# Designing a minibinder for a cotton phosphotransfer protein

The target is the histidine-containing phosphotransfer protein from Gossypium.

Target sequence: MEKWTTQIESTEQLCLYLGLVDYRFAKVHMLKESSGPFFFASLLPTFCHDSTATLRDLTVALGQPLLNYHDLGELCFKIKGGAACLGVCRMAHACGQLHQAVQNRATKESLITALNAAKQEFSIMQEKLETLVQLETKIVSNETDCP

Starting binder sequence: GEIIRFNGHLAKLTALRDEDGKIESIIIQRIDSDEPAFIFFHFDEGEDTASYSASEAFLDDDKDAIVSFTLEGTSFTLTLKKKNVELRRN

Folding the sequences together gives this model.
């Protein structure tokens, strides 16, 4: 138990040091105190699943022969908000850059470059989030097993 | 967290505040199913309309929905139209 708590703290501190997250991330984690012990462990995989789906939709949309900039903007708005809410600030910035490029009606090549940057930031963050989910799930499982 | 009904689901609202005490984010968690579903809202500084991410499970209904709620003294309007979600601070 103390080992897993220490690993969570170390992982979150590294994310903060690298600028991957800001202090909002810790605020979201602490919501399990009022929202139930599985809040964080269910929230993070949901965010990852939804982000994966939106990035895939963006990839499909950028593959069309004619770009629909309105639809692209809607998709960017969807993924940018979740990242910002959770304090995944490096990913949020990359999604914001993509959104701005869409609003400026950048070329397909520029949009693909920006989308790849956002995908890279999500991939980095997803790896960290999956580690945190594994650790959080172990902690919560032990708490519910212990009378 | 306050409980609302939105798009046929029971959901729990949680607010996150900035250092000035203004609500900057709202997380909506579906609570009437074992399948997790969330809507995340974030207000950029000075904005009254939030950017969002939403689980498809909240958006599977073809029907439009609108709900108004007050959260810690601030009034909000949440609108679903054709799978698009808008949260506005009133």
């Amino acid at each position: 138990m103390e080992k897993w708590t220490t690993q969570i703290e170390s992982t979150e501190q590294l994310c903060l040091y690298l600028g991957l997250v800001d202090y909002r991330f810790a605020k979201v984690h602490m919501l399990k105190e009022s929202s139930g012990p599985f809040f964080f462990a269910s929230l993070l995989p949901t965010f990852c699943h939804d982000s994966t789906a939106t990035l895939r939709d963006l990839t499909v949309a950028l593959g069309q022969p004619l770009l629909n900039y309105h639809d692209l903007g809607e998709l960017c708005f969807k993924i940018k908000g979740g990242a910002a809410c959770l304090g995944v600030c490096r990913m949020a910035h990359a999604c914001g850059q993509l959104h701005q490029a869409v609003q400026n009606r950048a070329t397909k090549e520029s949009l693909i470059t920006a989308l790849n940057a956002a995908k890279q930031e999500f991939s980095i963050m997803q790896e960290k989030l999956e580690t945190l989910v594994q650790l959080e799930t172990k902690i919560v499982s032990n708490e519910t097993d212990c009378p | 967290g306050e409980i609302i009904r939105f798009n046929g689901h029971l959901a729990k609202l949680t607010a996150l505040r900035d250092e000035d005490g203004k609500i900057e984010s709202i997380i909506i968690q579906r609570i009437d199913s074992d399948e997790p579903a969330f809507i995340f809202f974030h207000f950029d500084e000075g904005e009254d309309t939030a950017s969002y991410s939403a689980s498809e499970a909240f958006l599977d209904d073809d029907k439009d929905a609108i709900v108004s709620f007050t959260l810690e003294g601030t009034s909000f309007t949440l609108t679903l139209k054709k799978k698009n979600v808008e949260l506005r601070r009133n």

All structures and outcomes here come from computed models and their interface scores, and none has been confirmed by experiment.

## K12V

What happens when valine replaces the binder's K12, on strand 2?

Prediction: The modelled interface deteriorates sharply. K12 hydrogen-bonds to the backbone of target S34, whereas the valine variant cannot be placed reliably on the target. A short, nonpolar side chain cannot make that bond, which may help anchor the binder.

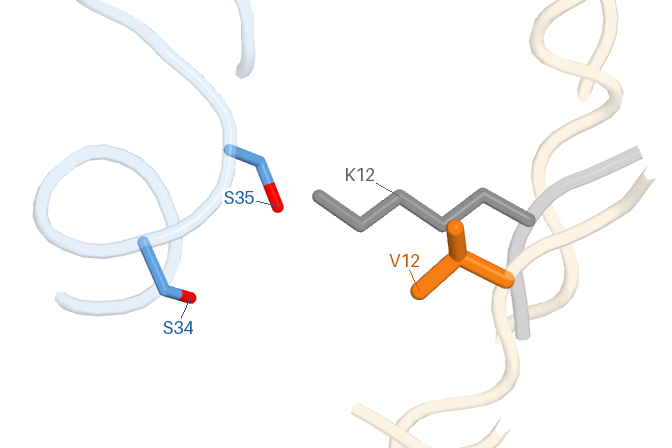
K12V beside target S34 and S35, with the old side chain gray, the new one orange and target residues blue. Throughout, dashed lines are the polar contacts of just the one model drawn; the text counts only contacts that most of the models share.

## T14Q and I28M

How does the binder fare with T14Q on strand 2 and I28M on strand 3?

Prediction: The modelled interface improves, and this variant becomes the template for the next replacements. Q14 keeps threonine's packing against target L31 and adds hydrogen bonds to target S34 and S35. Neither residue at position 28 touches the target consistently. Glutamine's longer polar reach is a plausible cause, but the two replacements are not tested separately.

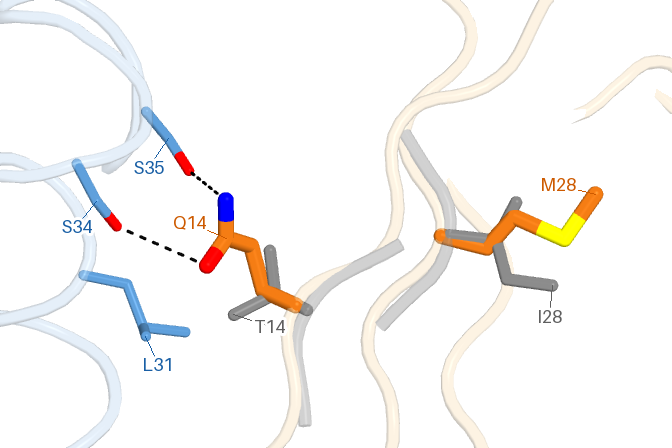
T14Q and I28M, with target L31, S34 and S35.

## Q14H

What if histidine takes the place of that new glutamine?

Prediction: The score holds level, and the template keeps Q14. Histidine retains the contact with target L31 and the bond to S35, while trading the S34 bond for packing against target F39. The ring's packing may offset the lost bond.

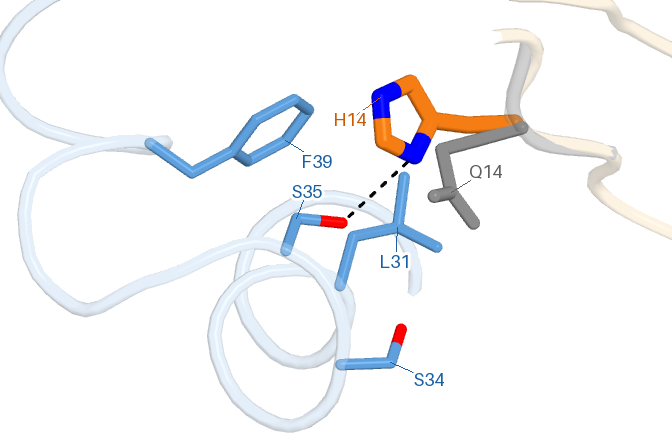
Q14H among target L31, S34, S35 and F39.

## F38H

On strand 4, what comes of exchanging one ring for another with F38H?

Prediction: This variant is inferior by the score. Binder F38 lies against target F39, S42, L43 and T46. Histidine gains a hydrogen bond to T46 but loses F39, suggesting that nonpolar coverage is worth more here than an added bond.

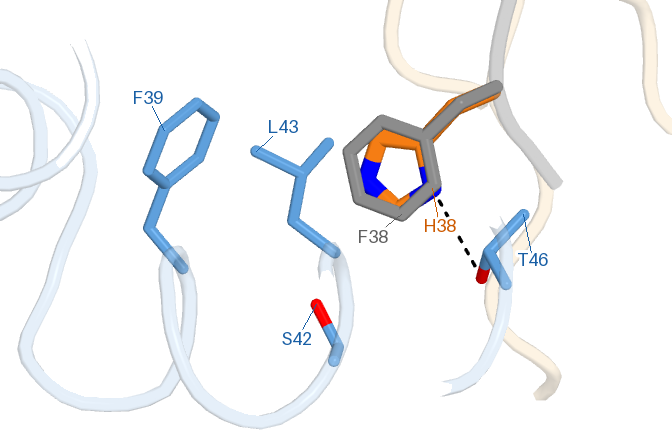
F38H facing target F39, S42, L43 and T46.

## L16H and S55N

What follows from pairing L16H on strand 2 with S55N in a loop?

Prediction: The score barely moves, so the template stays. L16 rests against target K27 and L31; histidine instead meets K27 and V28 and bonds to the backbone of target C85. N55 only grazes target D50, serine's hydrogen-bond partner. Elsewhere, binder H42 and Y52 gain packing while binder R17 and E24 lose contacts, so the changes may cancel.

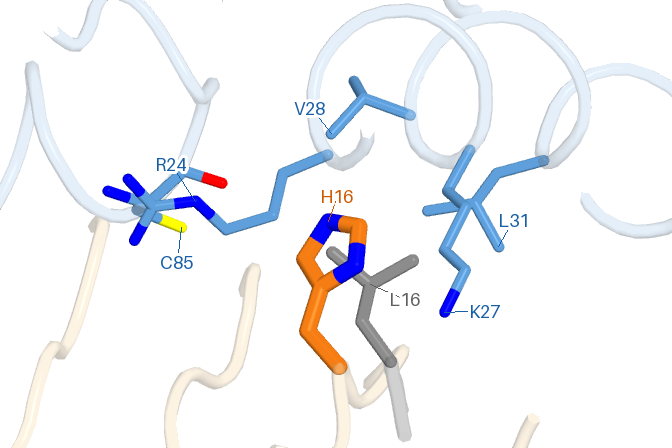
L16H with target R24, K27, V28, L31 and C85.

## S25I and Y52D

How about S25I on strand 3 together with Y52D on strand 5?

Prediction: The result is far inferior to the template by the score. I25 keeps serine's contact with target C85 and adds R24, but D52 hardly reaches target K78, where tyrosine packs. Binder E24, I27 and Q29 also lose contacts. Crowding at position 25 or removal of the tyrosine ring could each be responsible.

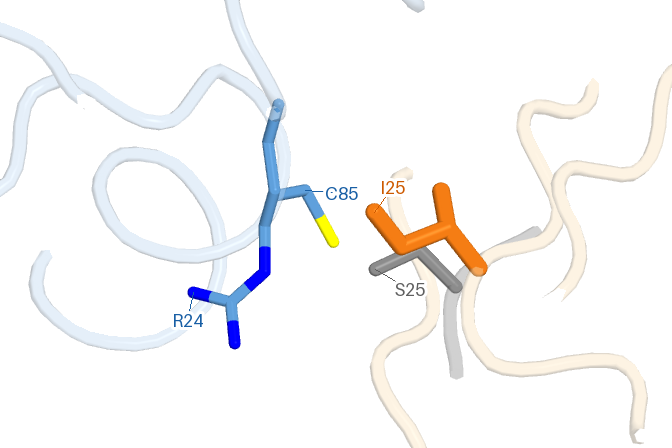
S25I next to target R24 and C85.

## L16M

Does it matter whether binder position 16 holds leucine or methionine?

Prediction: L16M scores about the same, and leucine stays. Methionine preserves the packing against target K27 and L31 and extends to V28 and C85. Touching more residues does not necessarily make a superior interface.

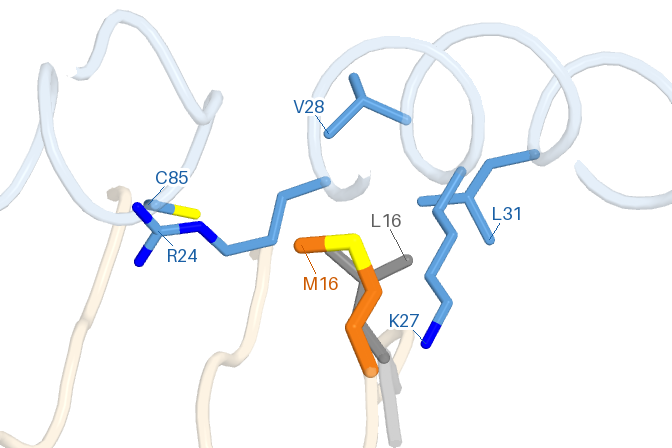
L16M with target R24, K27, V28, L31 and C85.

## A57P

What does proline do in place of A57, in a binder loop?

Prediction: The variant is superior by the score and becomes the template. Neither alanine nor proline makes a lasting contact with the target, so contacts do not explain the gain. Proline restricts the backbone and might steady a useful loop shape.

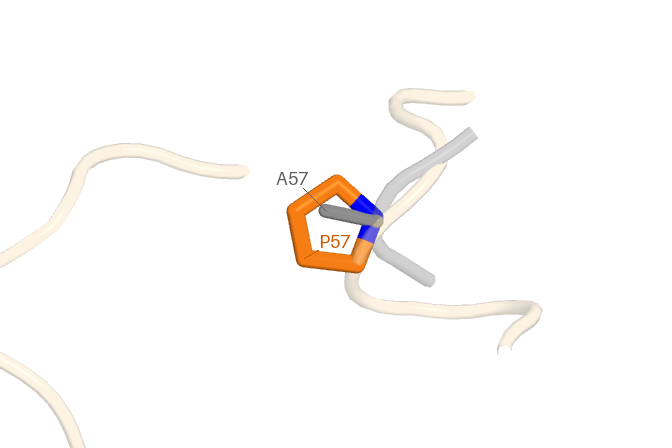
A57P, with no target residue near enough to draw.

## L16D and A50K

What if charges enter through L16D on strand 2 and A50K in a loop?

Prediction: The modelled interface deteriorates severely. In the template, L16 meets target K27 and L31, and A50 brushes target F77; the variant has no dependable placement. A carboxylate beside nonpolar L31 may be costly, although the new lysine could also contribute.

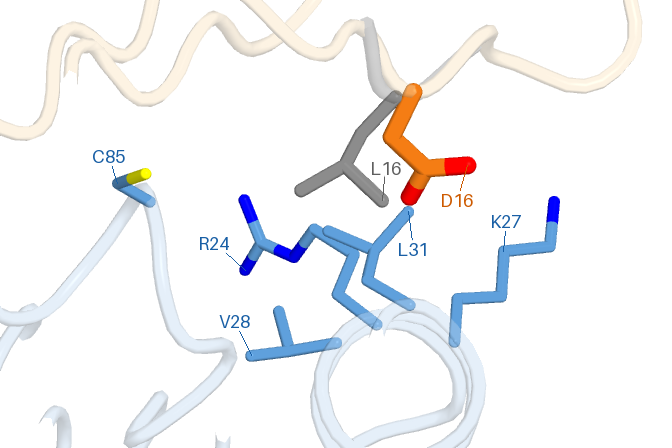
L16D, with the variant laid onto the template's pose, near target R24, K27, V28, L31 and C85.

## F38W

How does a larger ring, F38W, fare on strand 4?

Prediction: By the score, it is far inferior. Tryptophan still meets target S42, L43 and T46 but loses F39. Binder I27 also parts from target L43, and binder F40 from target F47, as though the extra bulk disturbs neighbouring packing.

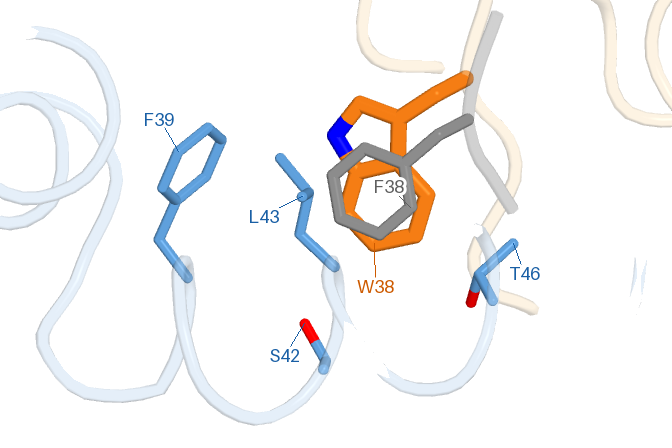
F38W facing target F39, S42, L43 and T46.

## F38M and S55M

What happens with methionine at both F38 on strand 4 and S55 in its loop?

Prediction: A large deterioration follows in the modelled interface. M38 keeps target F39, S42 and L43 but loses T46, while M55 gives up serine's bond to target D50. A flexible chain may fill phenylalanine's place poorly, though this pair cannot assign the loss to either replacement.

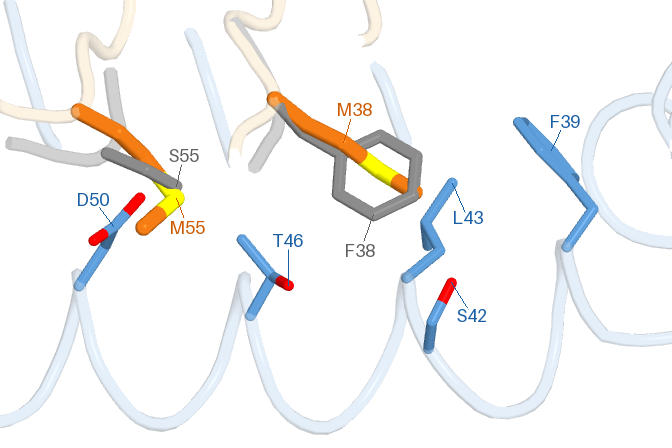
F38M and S55M, with target F39, S42, L43, T46 and D50.

## P36A and F40L

What is the effect of two smaller side chains, P36A in a loop and F40L on strand 4?

Prediction: The score is essentially unchanged, and neither is kept. A36 only skims target S42, where proline packs, and T46. Like phenylalanine, L40 meets target L43, C85 and L86, but it exchanges F47 for G82; binder I27 loses target L43. Leucine seems to preserve enough nonpolar packing in this pairing.

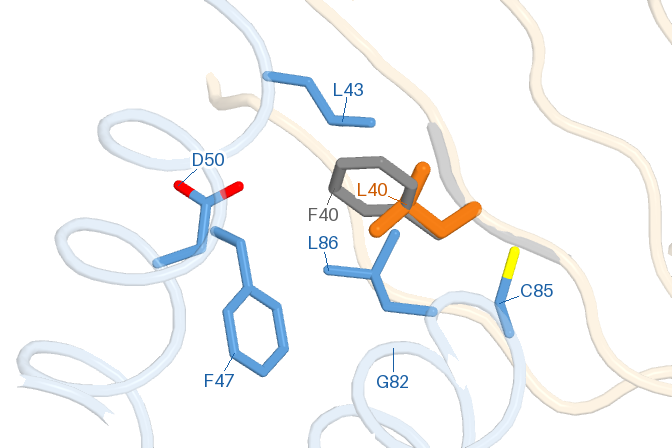
F40L with target L43, F47, D50, G82, C85 and L86.

## D44E

What if D44E lengthens an acidic side chain in a binder loop?

Prediction: The variant roughly ties with the template, which keeps D44. Both acids form a salt bridge with target K80, so either length appears to suit. Binder H42 loses its contact with target C85 at no evident cost.

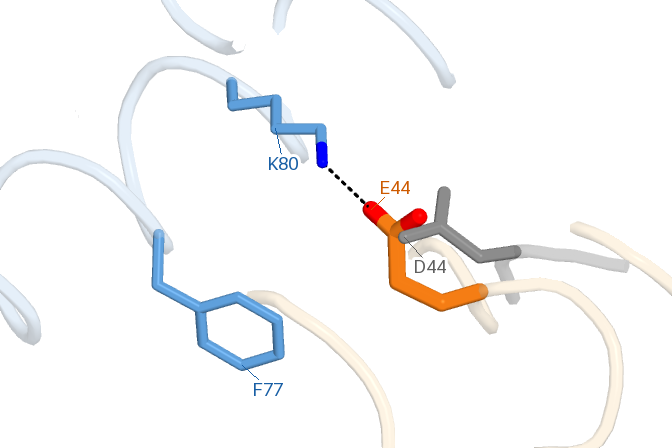
D44E near target F77 and K80.

## S51T

How does strand 5 respond to the added methyl group of S51T?

Prediction: There is little difference by the score, and serine remains. Its packing against target F77 fades with threonine, while binder Y52 picks up that ring, perhaps compensating. Target D50 loses its bond to binder S55 and comes near the like-charged binder E56, without a clear net penalty.

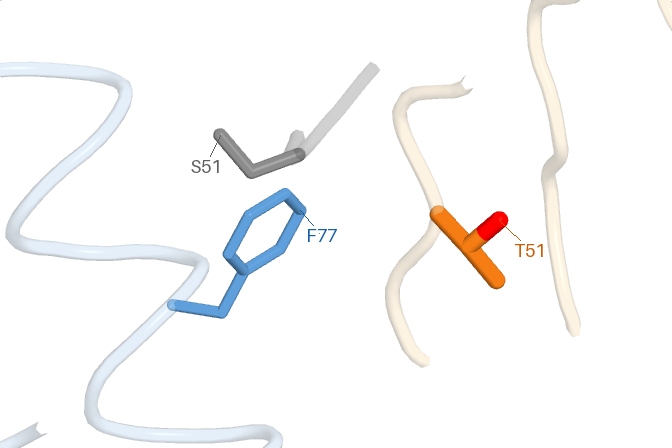
S51T beside target F77, with the old binder laid onto the new pose.

## D48S

What comes of removing a loop charge with D48S?

Prediction: The modelled interface neither improves nor deteriorates appreciably, and the template stands. Neither side chain engages the target steadily. The bond from binder S55 to target D50 disappears again, suggesting that it is dispensable.

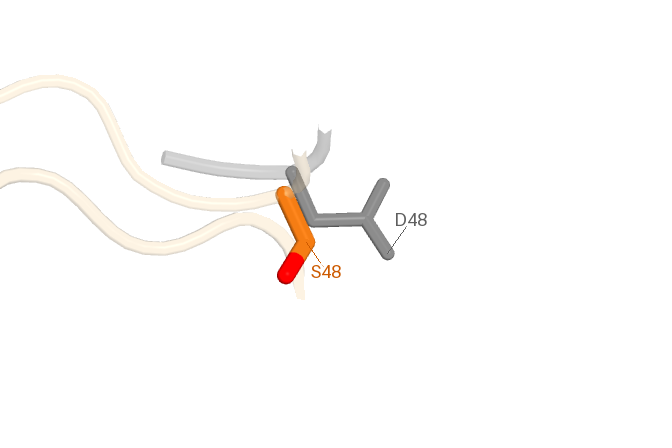
D48S, with no target residue close enough to show.

## H42V

And if valine replaces H42 on strand 4?

Prediction: The modelled interface deteriorates. Histidine covers target G81, A84 and C85, whereas valine misses A84. Binder I27, F40 and S51 also lose contacts, despite gains elsewhere that include a salt bridge from binder E24 to target R24. The flat ring may fit these small residues better than a short, branched chain.

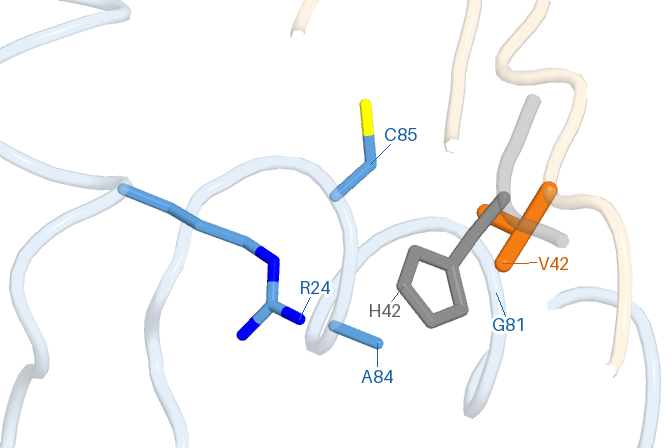
H42V with target R24, G81, A84 and C85.

## The resulting design

The best design carries T14Q, I28M and A57P. It is far superior to the start by the score, and its interface is predicted with confidence.

Final binder sequence: GEIIRFNGHLAKLQALRDEDGKIESIIMQRIDSDEPAFIFFHFDEGEDTASYSASEPFLDDDKDAIVSFTLEGTSFTLTLKKKNVELRRN

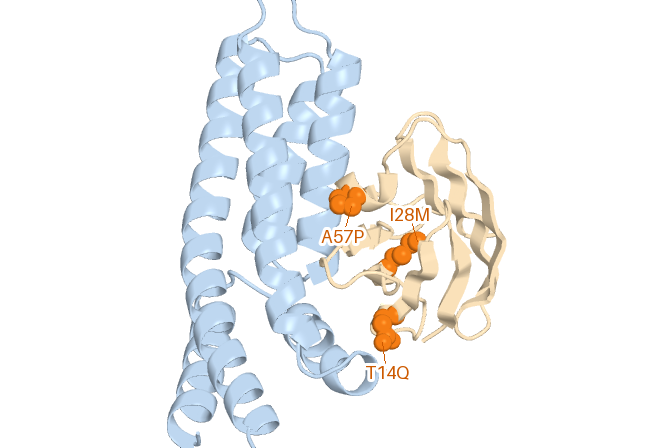
The whole final complex, with the target pale blue, the binder pale orange and side chains that differ from the start as orange spheres.

## What does this target want from a binder?

The predictions favor strands that lay nonpolar side chains against the target's helices, with binder I27, F38 and F40 covering the patch around target F39, L43 and C85. Phenylalanine is preferred at position 38 over a more polar or bulkier ring, and histidine at 42 over valine. Position 40 accepts leucine, at least alongside P36A, and position 16 accepts leucine or methionine.

Near target S34 and S35, the predictions favor hydrogen-bonding side chains: lysine at binder position 12 and glutamine or histidine at 14. They also favor proline at 57, away from direct contact, while M28 is retained with its own contribution unknown. Either acid at 44 pairs with target K80, and the bond to target D50 appears optional.

The models argue against valine at binder position 12, and against the pairs S25I with Y52D, L16D with A50K, and F38M with S55M, although the responsible member of each pair remains unresolved.